# Mutating a minibinder against CbiX

The target is the cobalamin biosynthesis protein CbiX from Stappiaceae.

Target sequence: MSGTRSPSPKEPVTEALIVSHGQPSRPQAGEDHLNVLARQVARQLDGWVIRSATLAAPDTLERAIDACAGTPLVFPLFMTDGWFTQTALPARLANFSAYQLPPLGTLPELPGLTARMLCRAIERRNWLLEATDILIAAHGSPNGSRAARCTYRFATALRRVLPVRDIRTGFLEEPPHLASAAAGSHQQTVEIPFFAAPGGHVREDIPLALDSAGYQGVRLPCIGQAAFIPELIANSLRNASIRSEAA

Starting minibinder sequence: NLLNIPAMTEAQMYEVIGMLEDEDAEQFPKLFIEYQEAKAAGASEAELERLADSMRRLIRRGEFRYNQ

Structure prediction before any mutation:
Amino acid sequence: MSGTRSPSPKEPVTEALIVSHGQPSRPQAGEDHLNVLARQVARQLDGWVIRSATLAAPDTLERAIDACAGTPLVFPLFMTDGWFTQTALPARLANFSAYQLPPLGTLPELPGLTARMLCRAIERRNWLLEATDILIAAHGSPNGSRAARCTYRFATALRRVLPVRDIRTGFLEEPPHLASAAAGSHQQTVEIPFFAAPGGHVREDIPLALDSAGYQGVRLPCIGQAAFIPELIANSLRNASIRSEAA
Amino acid sequence: NLLNIPAMTEAQMYEVIGMLEDEDAEQFPKLFIEYQEAKAAGASEAELERLADSMRRLIRRGEFRYNQ
Repeated sequence: MSGTRSPSPKEPVTEALIVSHGQPSRPQAGEDHLNVLARQVARQLDGWVIRSATLAAPDTLERAIDACAGTPLVFPLFMTDGWFTQTALPARLANFSAYQLPPLGTLPELPGLTARMLCRAIERRNWLLEATDILIAAHGSPNGSRAARCTYRFATALRRVLPVRDIRTGFLEEPPHLASAAAGSHQQTVEIPFFAAPGGHVREDIPLALDSAGYQGVRLPCIGQAAFIPELIANSLRNASIRSEAA
Repeated sequence: NLLNIPAMTEAQMYEVIGMLEDEDAEQFPKLFIEYQEAKAAGASEAELERLADSMRRLIRRGEFRYNQ
């Protein structure tokens, strides 16, 4: 029997932390982005206190947990269920009362919400769905990875609900490389970064790759910046709180 | 010297993670663990150097961003 914090609390959970790694090269920008997101989520959840913390900042997570009156939910703002969510975050939480949730990129609603957003973006441009391509820009890994599988799983789910001409994926770290995937794109192509926040990859590496390929299509903000994200997070928190009470 | 991968300690791994962007910081510990396991299993010098070069590329990217 492990000493996990999974068992239900006696009181309703109305506190949460949104946790990301942060942006070590631009730390205040990373903190500001996460704070704005936390406020947006809080507007969806009357009576909740929503805090934020980055893992890169010393003690910020621990201070945020200590400020909670009860046992908070912890929402990981990550696209994959990898080292941060399976190892780093659980280790940091081990001596605190907190309930860790699945990360953003694994939420089952994400492909459908993304498809609806993409449909609106395509319609605003007076393009036909059947004549439009989607280019997903993702990180990947030099040694094959869960990250690439998560991206392909997302693309497969997206393809099932978004009747576009083609959905392609390009990676920064592995083939097919983003510049190669972007090269020769139809002008009716919509690029979207499969990233939880606009860090250095989104700000610099993706634009550089697209520019080097002569990409002329649309470039959207990353998925984590989509307008539906605060409500998606709020719903995830609300659902987790209900399950905690029922247990 | 964080580029001296064969001598890298776990403390140095965390130092590297602390300077990398989210996705690079996610990948670095996996490469470090893979390197240590391959070394313990007697992997070839070529395999170890391939892993080390992947780690060095991430470190250099982190350093480049710090200088921006």

All the structures and binding effects described here are computed predictions, not laboratory measurements.

1. What happens when the binder's tyrosine 66 is changed to asparagine? The modelled interface improves, and this variant becomes the working design, the one on which further mutations are made. Tyr66, in the binder's third helix, rests against target Pro24. Asn66 instead lies against target Ser25 and hydrogen bonds to its backbone, suggesting that a short polar side chain suits this loop better than a large ring. Contacts also shift elsewhere: binder Arg65 gains one with Ser25, while binder Asp24 and Arg61 lose theirs with target His201.

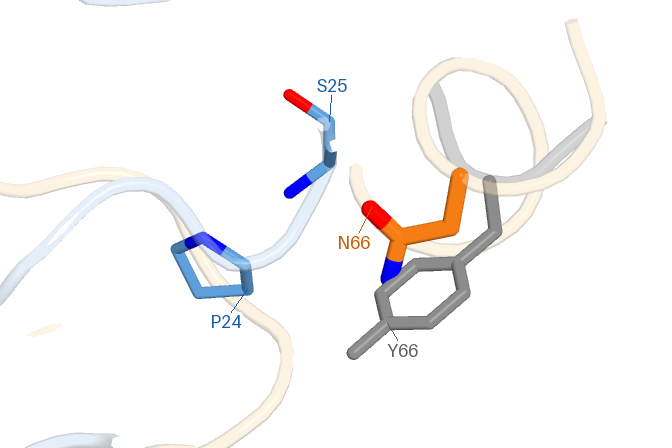
Tyrosine 66 to asparagine beside target Pro24 and Ser25, with the old side chain in gray, the new one in orange and target residues in blue. Here and below, any dashes link polar atoms that lie close in one sampled model; the text follows the consensus of the predictions, so the two can differ.

2. How does the binder respond to glutamate 34 to glutamine together with arginine 65 to valine? It is a far poorer predicted binder, and neither mutation is kept. Glu34, in the second helix, only grazes target Asn143. Arg65 does much more, touching target Ser25 and Gly200 and forming salt bridges with Glu204 and Asp205. Valine has neither the reach nor the charge to serve that acidic pair, which makes it the likelier cause. However, the variant cannot be placed reliably on the target, and the round does not separate the two mutations.

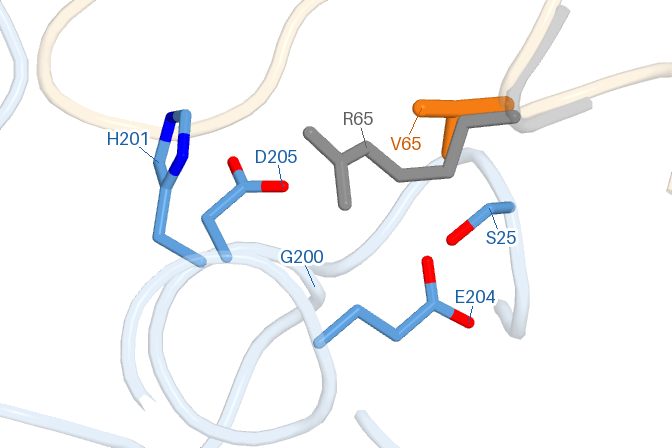
Arginine 65 to valine, with target Ser25, Gly200, Glu204 and Asp205.

3. What does arginine 61 to proline do? It is expected to reduce affinity, so Arg61 stays. The arginine reaches from the third helix to form a salt bridge with target Glu173, whereas proline finds no lasting partner. Proline also lacks the backbone hydrogen that helps hold a helix together, and a local distortion may be why binder Arg65 loses its salt bridge to target Glu204.

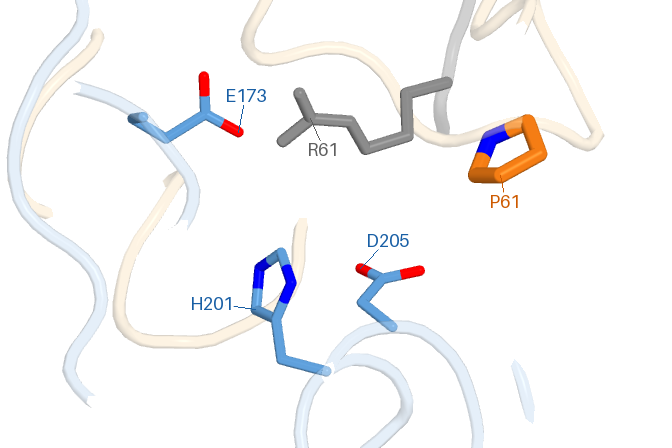
Arginine 61 to proline, with target Glu173, His201 and Asp205.

4. What comes of pairing isoleucine 17 to valine with glutamate 26 to aspartate? The result is a better predicted binder, and both mutations enter the working design. Each removes one carbon while preserving the contacts. Val17, in the first helix, still sits against target Trp83 and Phe84 and keeps a backbone hydrogen bond to His21. Asp26, in the second, still lies against target Gly82, Trp83 and Phe84 and hydrogen bonds to the backbone of the latter two. Binder Glu21 and Asp24 gain contact with target His201, so the shorter side chains may let the binder settle more snugly. Neither mutation can be credited alone.

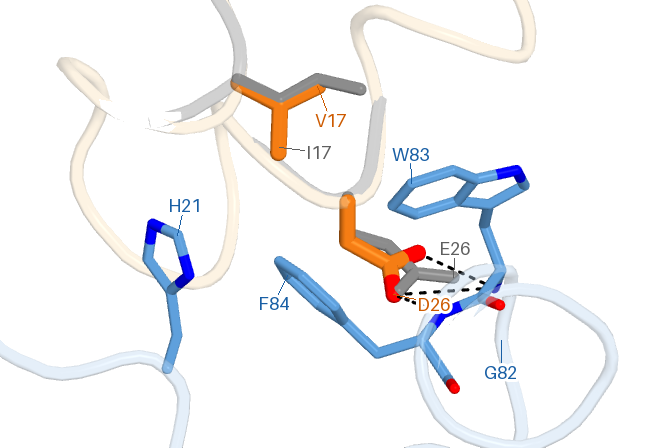
Isoleucine 17 to valine and glutamate 26 to aspartate, with target His21, Gly82, Trp83 and Phe84.

5. What about glutamate 21 to lysine with leucine 31 to alanine? The modelled interface deteriorates sharply, and the working design stands. Binder Glu21, in the loop between the first two helices, hydrogen bonds to target Ser25 and the backbone of Gly200, while binder Leu31 merely brushes target Asn143. Lysine reverses the charge and cannot accept hydrogen bonds as glutamate does. That is a plausible cause, though there is no trustworthy model of the new complex and the alanine may contribute.

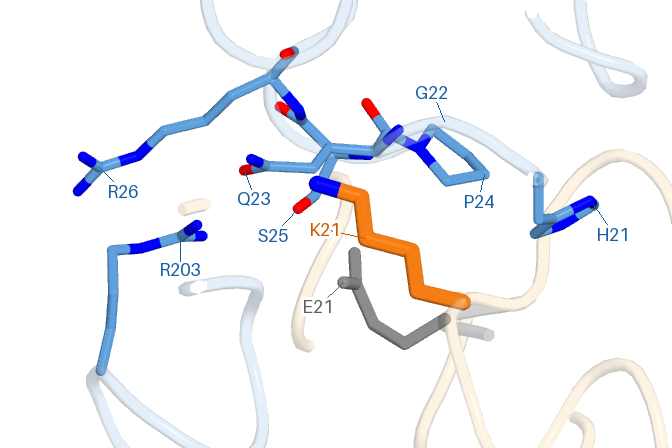
Glutamate 21 to lysine, laid onto the earlier design's pose, with target His21 through Arg26 and Arg203.

6. How do leucine 20 to phenylalanine and glutamate 21 to leucine fare together? They are expected to reduce affinity greatly, and both are dropped. In the working design, Leu20 hydrogen bonds through its backbone to target His21, and Glu21 links target Ser25 and Gly200. The variant has no dependable placement on the target. Leucine cannot replace glutamate's polar bonds, and the bulkier ring next door could disturb the binder's loop, so either mutation might be responsible.

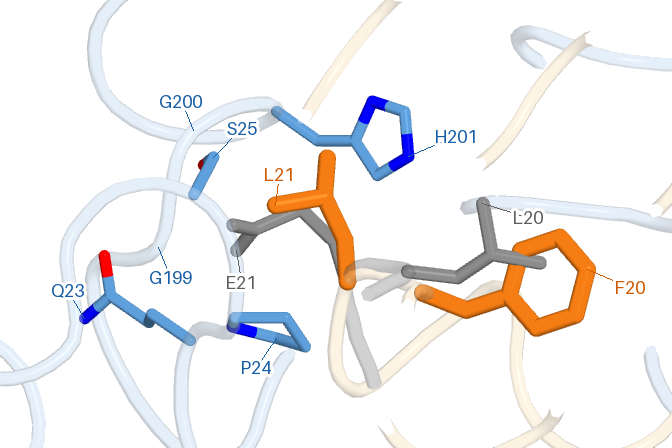
Leucine 20 to phenylalanine and glutamate 21 to leucine, with target Gln23 through Ser25 and Gly199 through His201.

7. What is the effect of glutamate 23 to histidine? The variant is a poorer predicted binder and is set aside. Near the start of the second helix, both side chains lie against target His139, Phe195 and His201, so the contacts do not explain the difference. One possibility is that a flexible acid suits the neighboring target histidines better than another histidine ring does.

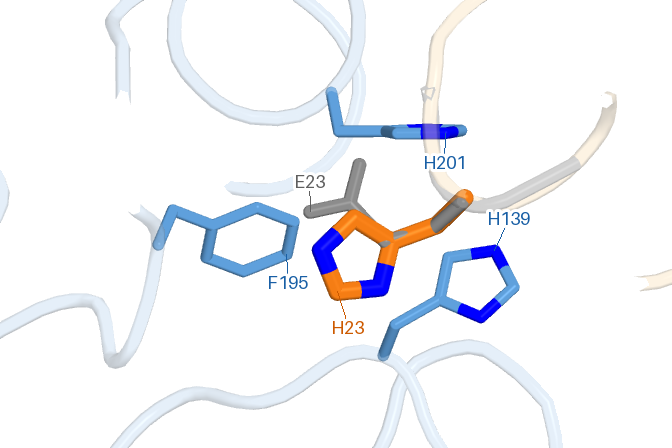
Glutamate 23 to histidine, with target His139, Phe195 and His201.

8. What follows from aspartate 24 to asparagine plus alanine 25 to phenylalanine? The modelled interface deteriorates badly, so neither is carried forward. Binder Asp24 hydrogen bonds to target His139, close to the like charge of Glu173, and binder Ala25 nestles against target His21 and Phe84. In the variant the whole binder shifts. Asn24 bonds to target Thr80 and the Gly140 backbone, while Phe25 meets target Leu55, Phe78, Trp83 and Phe84. Binder Tyr14 and Val17 both lose contact with Trp83. The large ring may push the first helix out of place, masking any benefit of removing the charge at position 24.

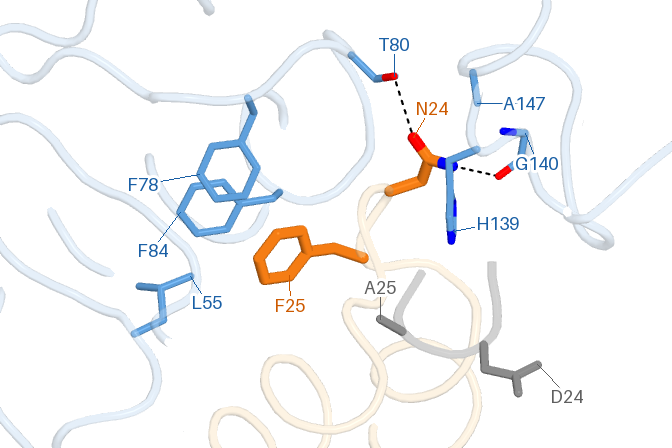
Aspartate 24 to asparagine and alanine 25 to phenylalanine, with the old binder laid onto the new pose near target Leu55, Phe78, Thr80, Phe84 and His139.

9. How does arginine 65 to lysine compare with the working design? It is expected to reduce affinity, and arginine is retained. Lysine preserves the salt bridges to target Glu204 and Asp205 but gives up arginine's contact with Ser25 and Gly200. Binder Glu21 also stops nestling against Gly200. Positive charge thus seems to be only part of the job, with arginine's broad, flat tip supplying a fit that lysine lacks.

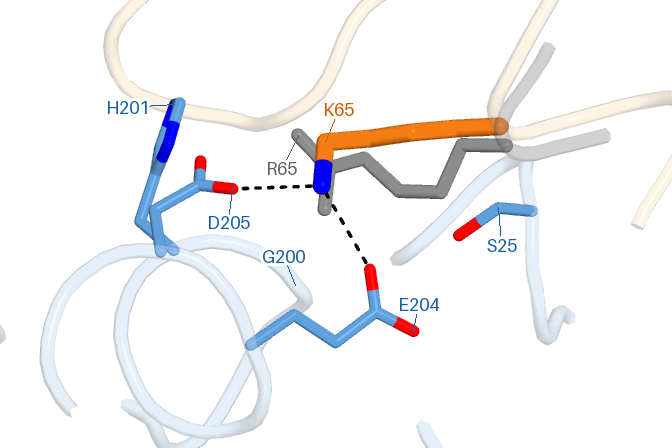
Arginine 65 to lysine, with target Ser25, Gly200, Glu204 and Asp205.

10. What happens with aspartate 22 to tryptophan? This is a much poorer predicted binder, and the working design is unchanged. Asp22, at the start of the second helix, touches target His21. Tryptophan keeps that contact and extends to target Phe78 and Phe84. Aromatic rings often pair well, but here the extra contact may come at the price of crowding, and binder Asp24 loses touch with target His201.

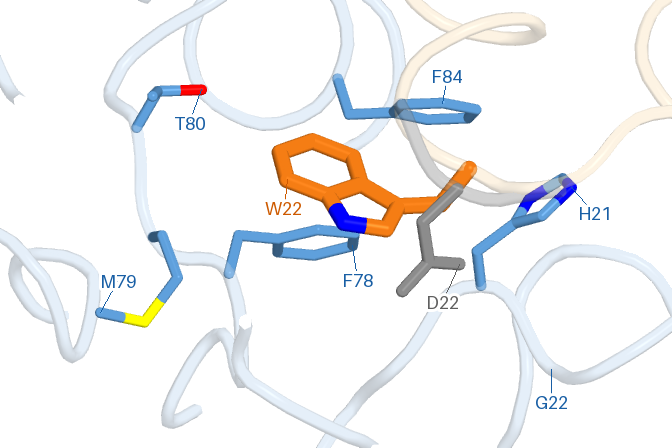
Aspartate 22 to tryptophan, with target His21, Phe78 and Phe84.

11. Where do glutamate 34 to leucine and asparagine 66 to tyrosine lead? The modelled interface deteriorates, and the pair is discarded. Leu34 makes fuller contact with target Asn143 than glutamate does. Tyr66, however, only skims target Pro24 and Ser25, giving up asparagine's hydrogen bond to the Ser25 backbone. Since this reverses round 1, the tyrosine probably accounts for at least some of the loss, and the leucine's own effect remains unknown.

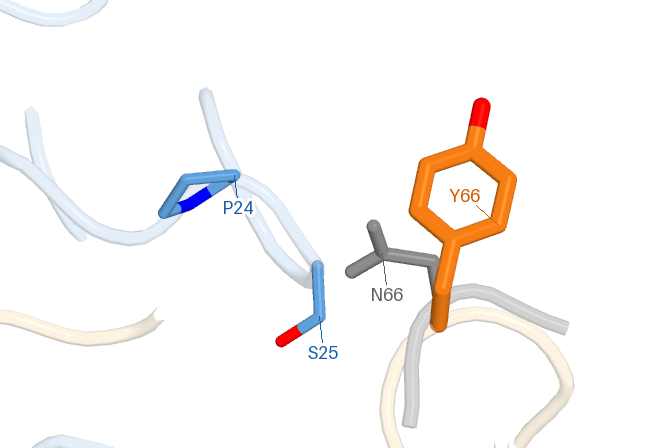
Asparagine 66 to tyrosine, with target Pro24 and Ser25.

12. What happens with aspartate 22 to serine? It is expected to enhance affinity greatly, and Ser22 joins the working design. Serine touches target His21 just as aspartate does, and the only other change is that binder Asp24 loses contact with target His201, so the contacts offer no clear explanation. Read alongside round 10, the result suggests a tight spot where both bulk and a partly buried charge are costly. Serine is small and neutral, and it also breaks up a run of acidic binder residues.

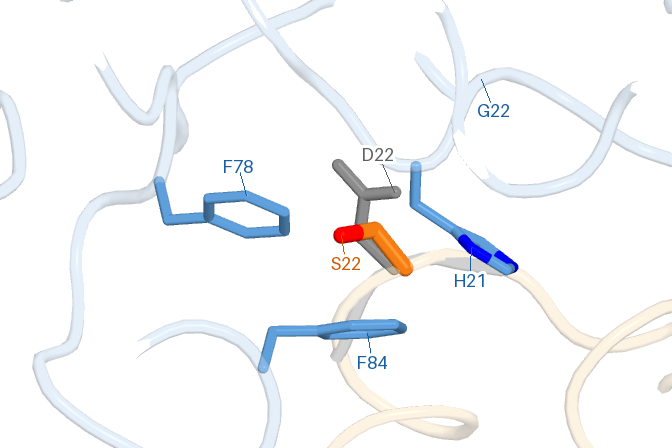
Aspartate 22 to serine, with target His21, Gly22, Phe78 and Phe84.

13. What do tyrosine 14 to alanine and leucine 20 to glutamate do in combination? They give a far poorer predicted binder and are left behind. Tyr14, in the first helix, leans on target Trp83, a contact that alanine is probably too short to make. Glutamate puts a charge in place of the hydrophobic Leu20, whose backbone bonds to target His21. Either could be damaging, but the variant's position on the target is too uncertain to tell.

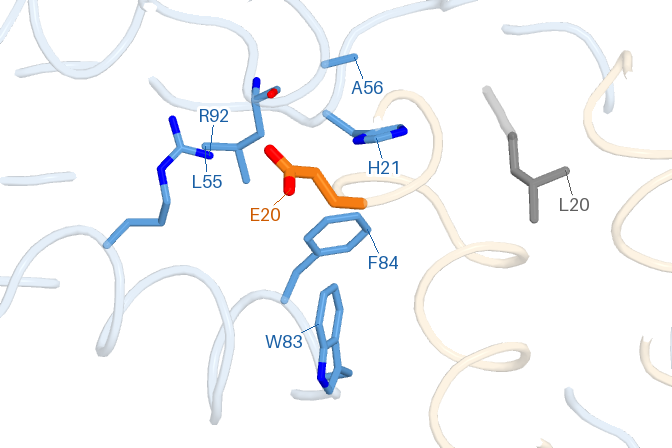
Leucine 20 to glutamate, laid onto the earlier design's pose, with target His21, Leu55, Ala56, Trp83, Phe84 and Arg92.

14. How does serine 22 to tyrosine fare alongside glutamine 27 to serine? The pair is expected to reduce affinity and is not adopted. Like tryptophan before it, Tyr22 reaches beyond target His21 to Phe78 and Phe84, and may crowd them. Binder Gln27, in the second helix, lies against target Ser141 and Pro142, whereas the shorter serine makes only glancing contact with that loop. This round alone cannot apportion the loss.

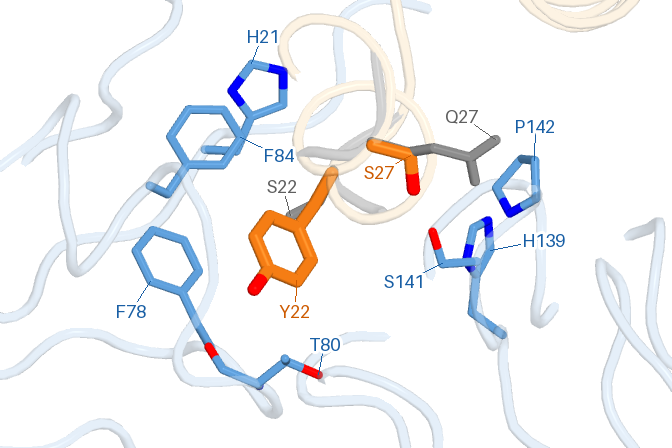
Serine 22 to tyrosine and glutamine 27 to serine, with target His21, Phe78, Phe84, Ser141 and Pro142.

15. What does leucine 20 to phenylalanine do by itself? The modelled interface deteriorates severely, so Leu20 remains. Phe20 keeps the backbone hydrogen bond to target His21, but binder Val17 loses its own bond to that residue. The side chain at position 20 may therefore help shape the binder's loop, even though the contact runs through the backbone. This mutation could have been enough to cause the large loss in round 6.

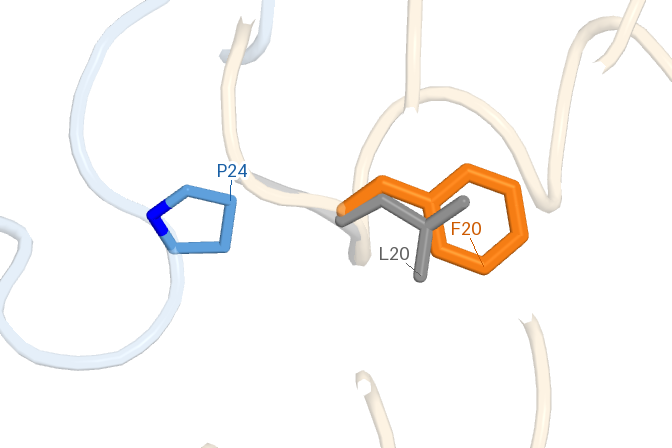
Leucine 20 to phenylalanine, with target Pro24.

16. And serine 22 to tyrosine on its own? The variant is a much poorer predicted binder, and Ser22 is kept. Tyrosine again adds target Phe78 and Phe84 to the His21 contact, while binder Glu21 loses touch with target His201. This supports the idea that position 22 has little room. The penalty is larger than in round 14, hinting that Ser27 helps accommodate the tyrosine, though it says little about Ser27 alone.

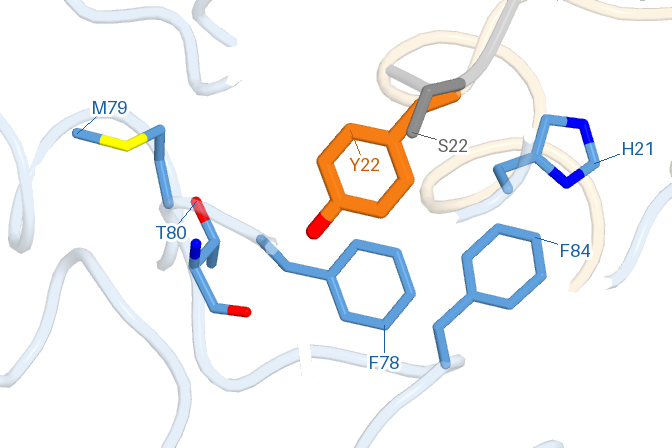
Serine 22 to tyrosine, with target His21, Phe78, Met79, Thr80 and Phe84.

17. What is the effect of valine 17 to arginine? It is expected to reduce affinity steeply, and the working design keeps its valine. Val17 rests against target Trp83 and Phe84 while its backbone bonds to His21. With arginine, no reliable bound arrangement emerges. A long, charged side chain probably fits poorly in a space that accepts the compact, hydrophobic valine and isoleucine.

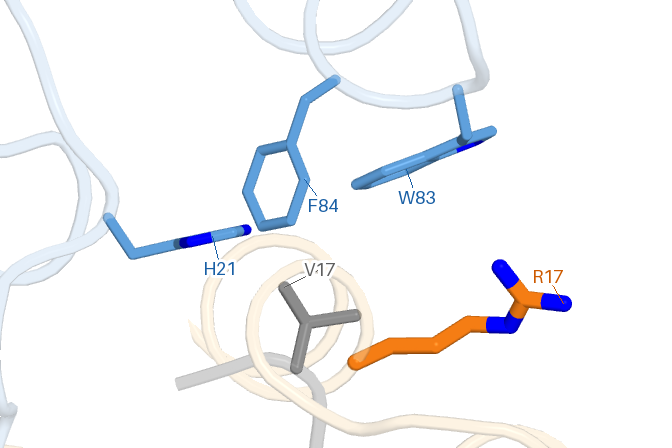
Valine 17 to arginine, with target His21, Trp83 and Phe84.

The best design overall is the working design from round 12, a far better predicted binder than the start, with a confidently modelled interface. It carries isoleucine 17 to valine, aspartate 22 to serine, glutamate 26 to aspartate and tyrosine 66 to asparagine.

Final sequence: NLLNIPAMTEAQMYEVVGMLESEDADQFPKLFIEYQEAKAAGASEAELERLADSMRRLIRRGEFRNNQ

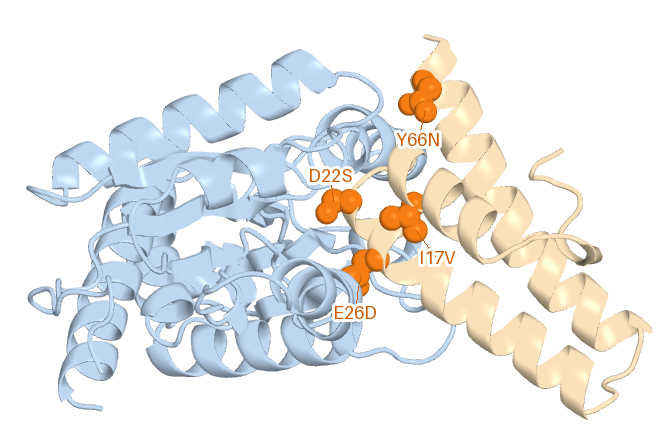
The whole final complex, with the target in pale blue, the binder in pale orange and the side chains that differ from the start as orange spheres.

What does CbiX want from a binder? Around target His21, Trp83 and Phe84, the predictions favor compact binder side chains: a small, neutral serine at 22, and a hydrophobic valine at 17 together with a hydrogen-bonding aspartate at 26. Binder Tyr14 and Ala25 complete this patch, though each is changed only in combination, and leucine is preferred at 20 in the adjoining loop.

Across the rest of the site, the predictions favor polar and charged partners. Binder Glu21 bonds to target Ser25 and Gly200, binder Glu23 and Asp24 meet target His139, and binder Asn66 bonds to the Ser25 backbone. The third helix presents arginines to the target's acids, with Arg57 and Arg61 facing Glu173, and Arg65 facing Glu204 and Asp205.

The changes to avoid, by these predictions, are aromatic rings at binder positions 20 and 22 and probably 25, arginine at 17, histidine at 23, proline at 61 and even the conservative lysine at 65. Replacing Glu21 also looks risky, although that evidence comes only from paired mutations. At the center of this site, a small side chain that fits is predicted to do better than a large one that touches more of the target.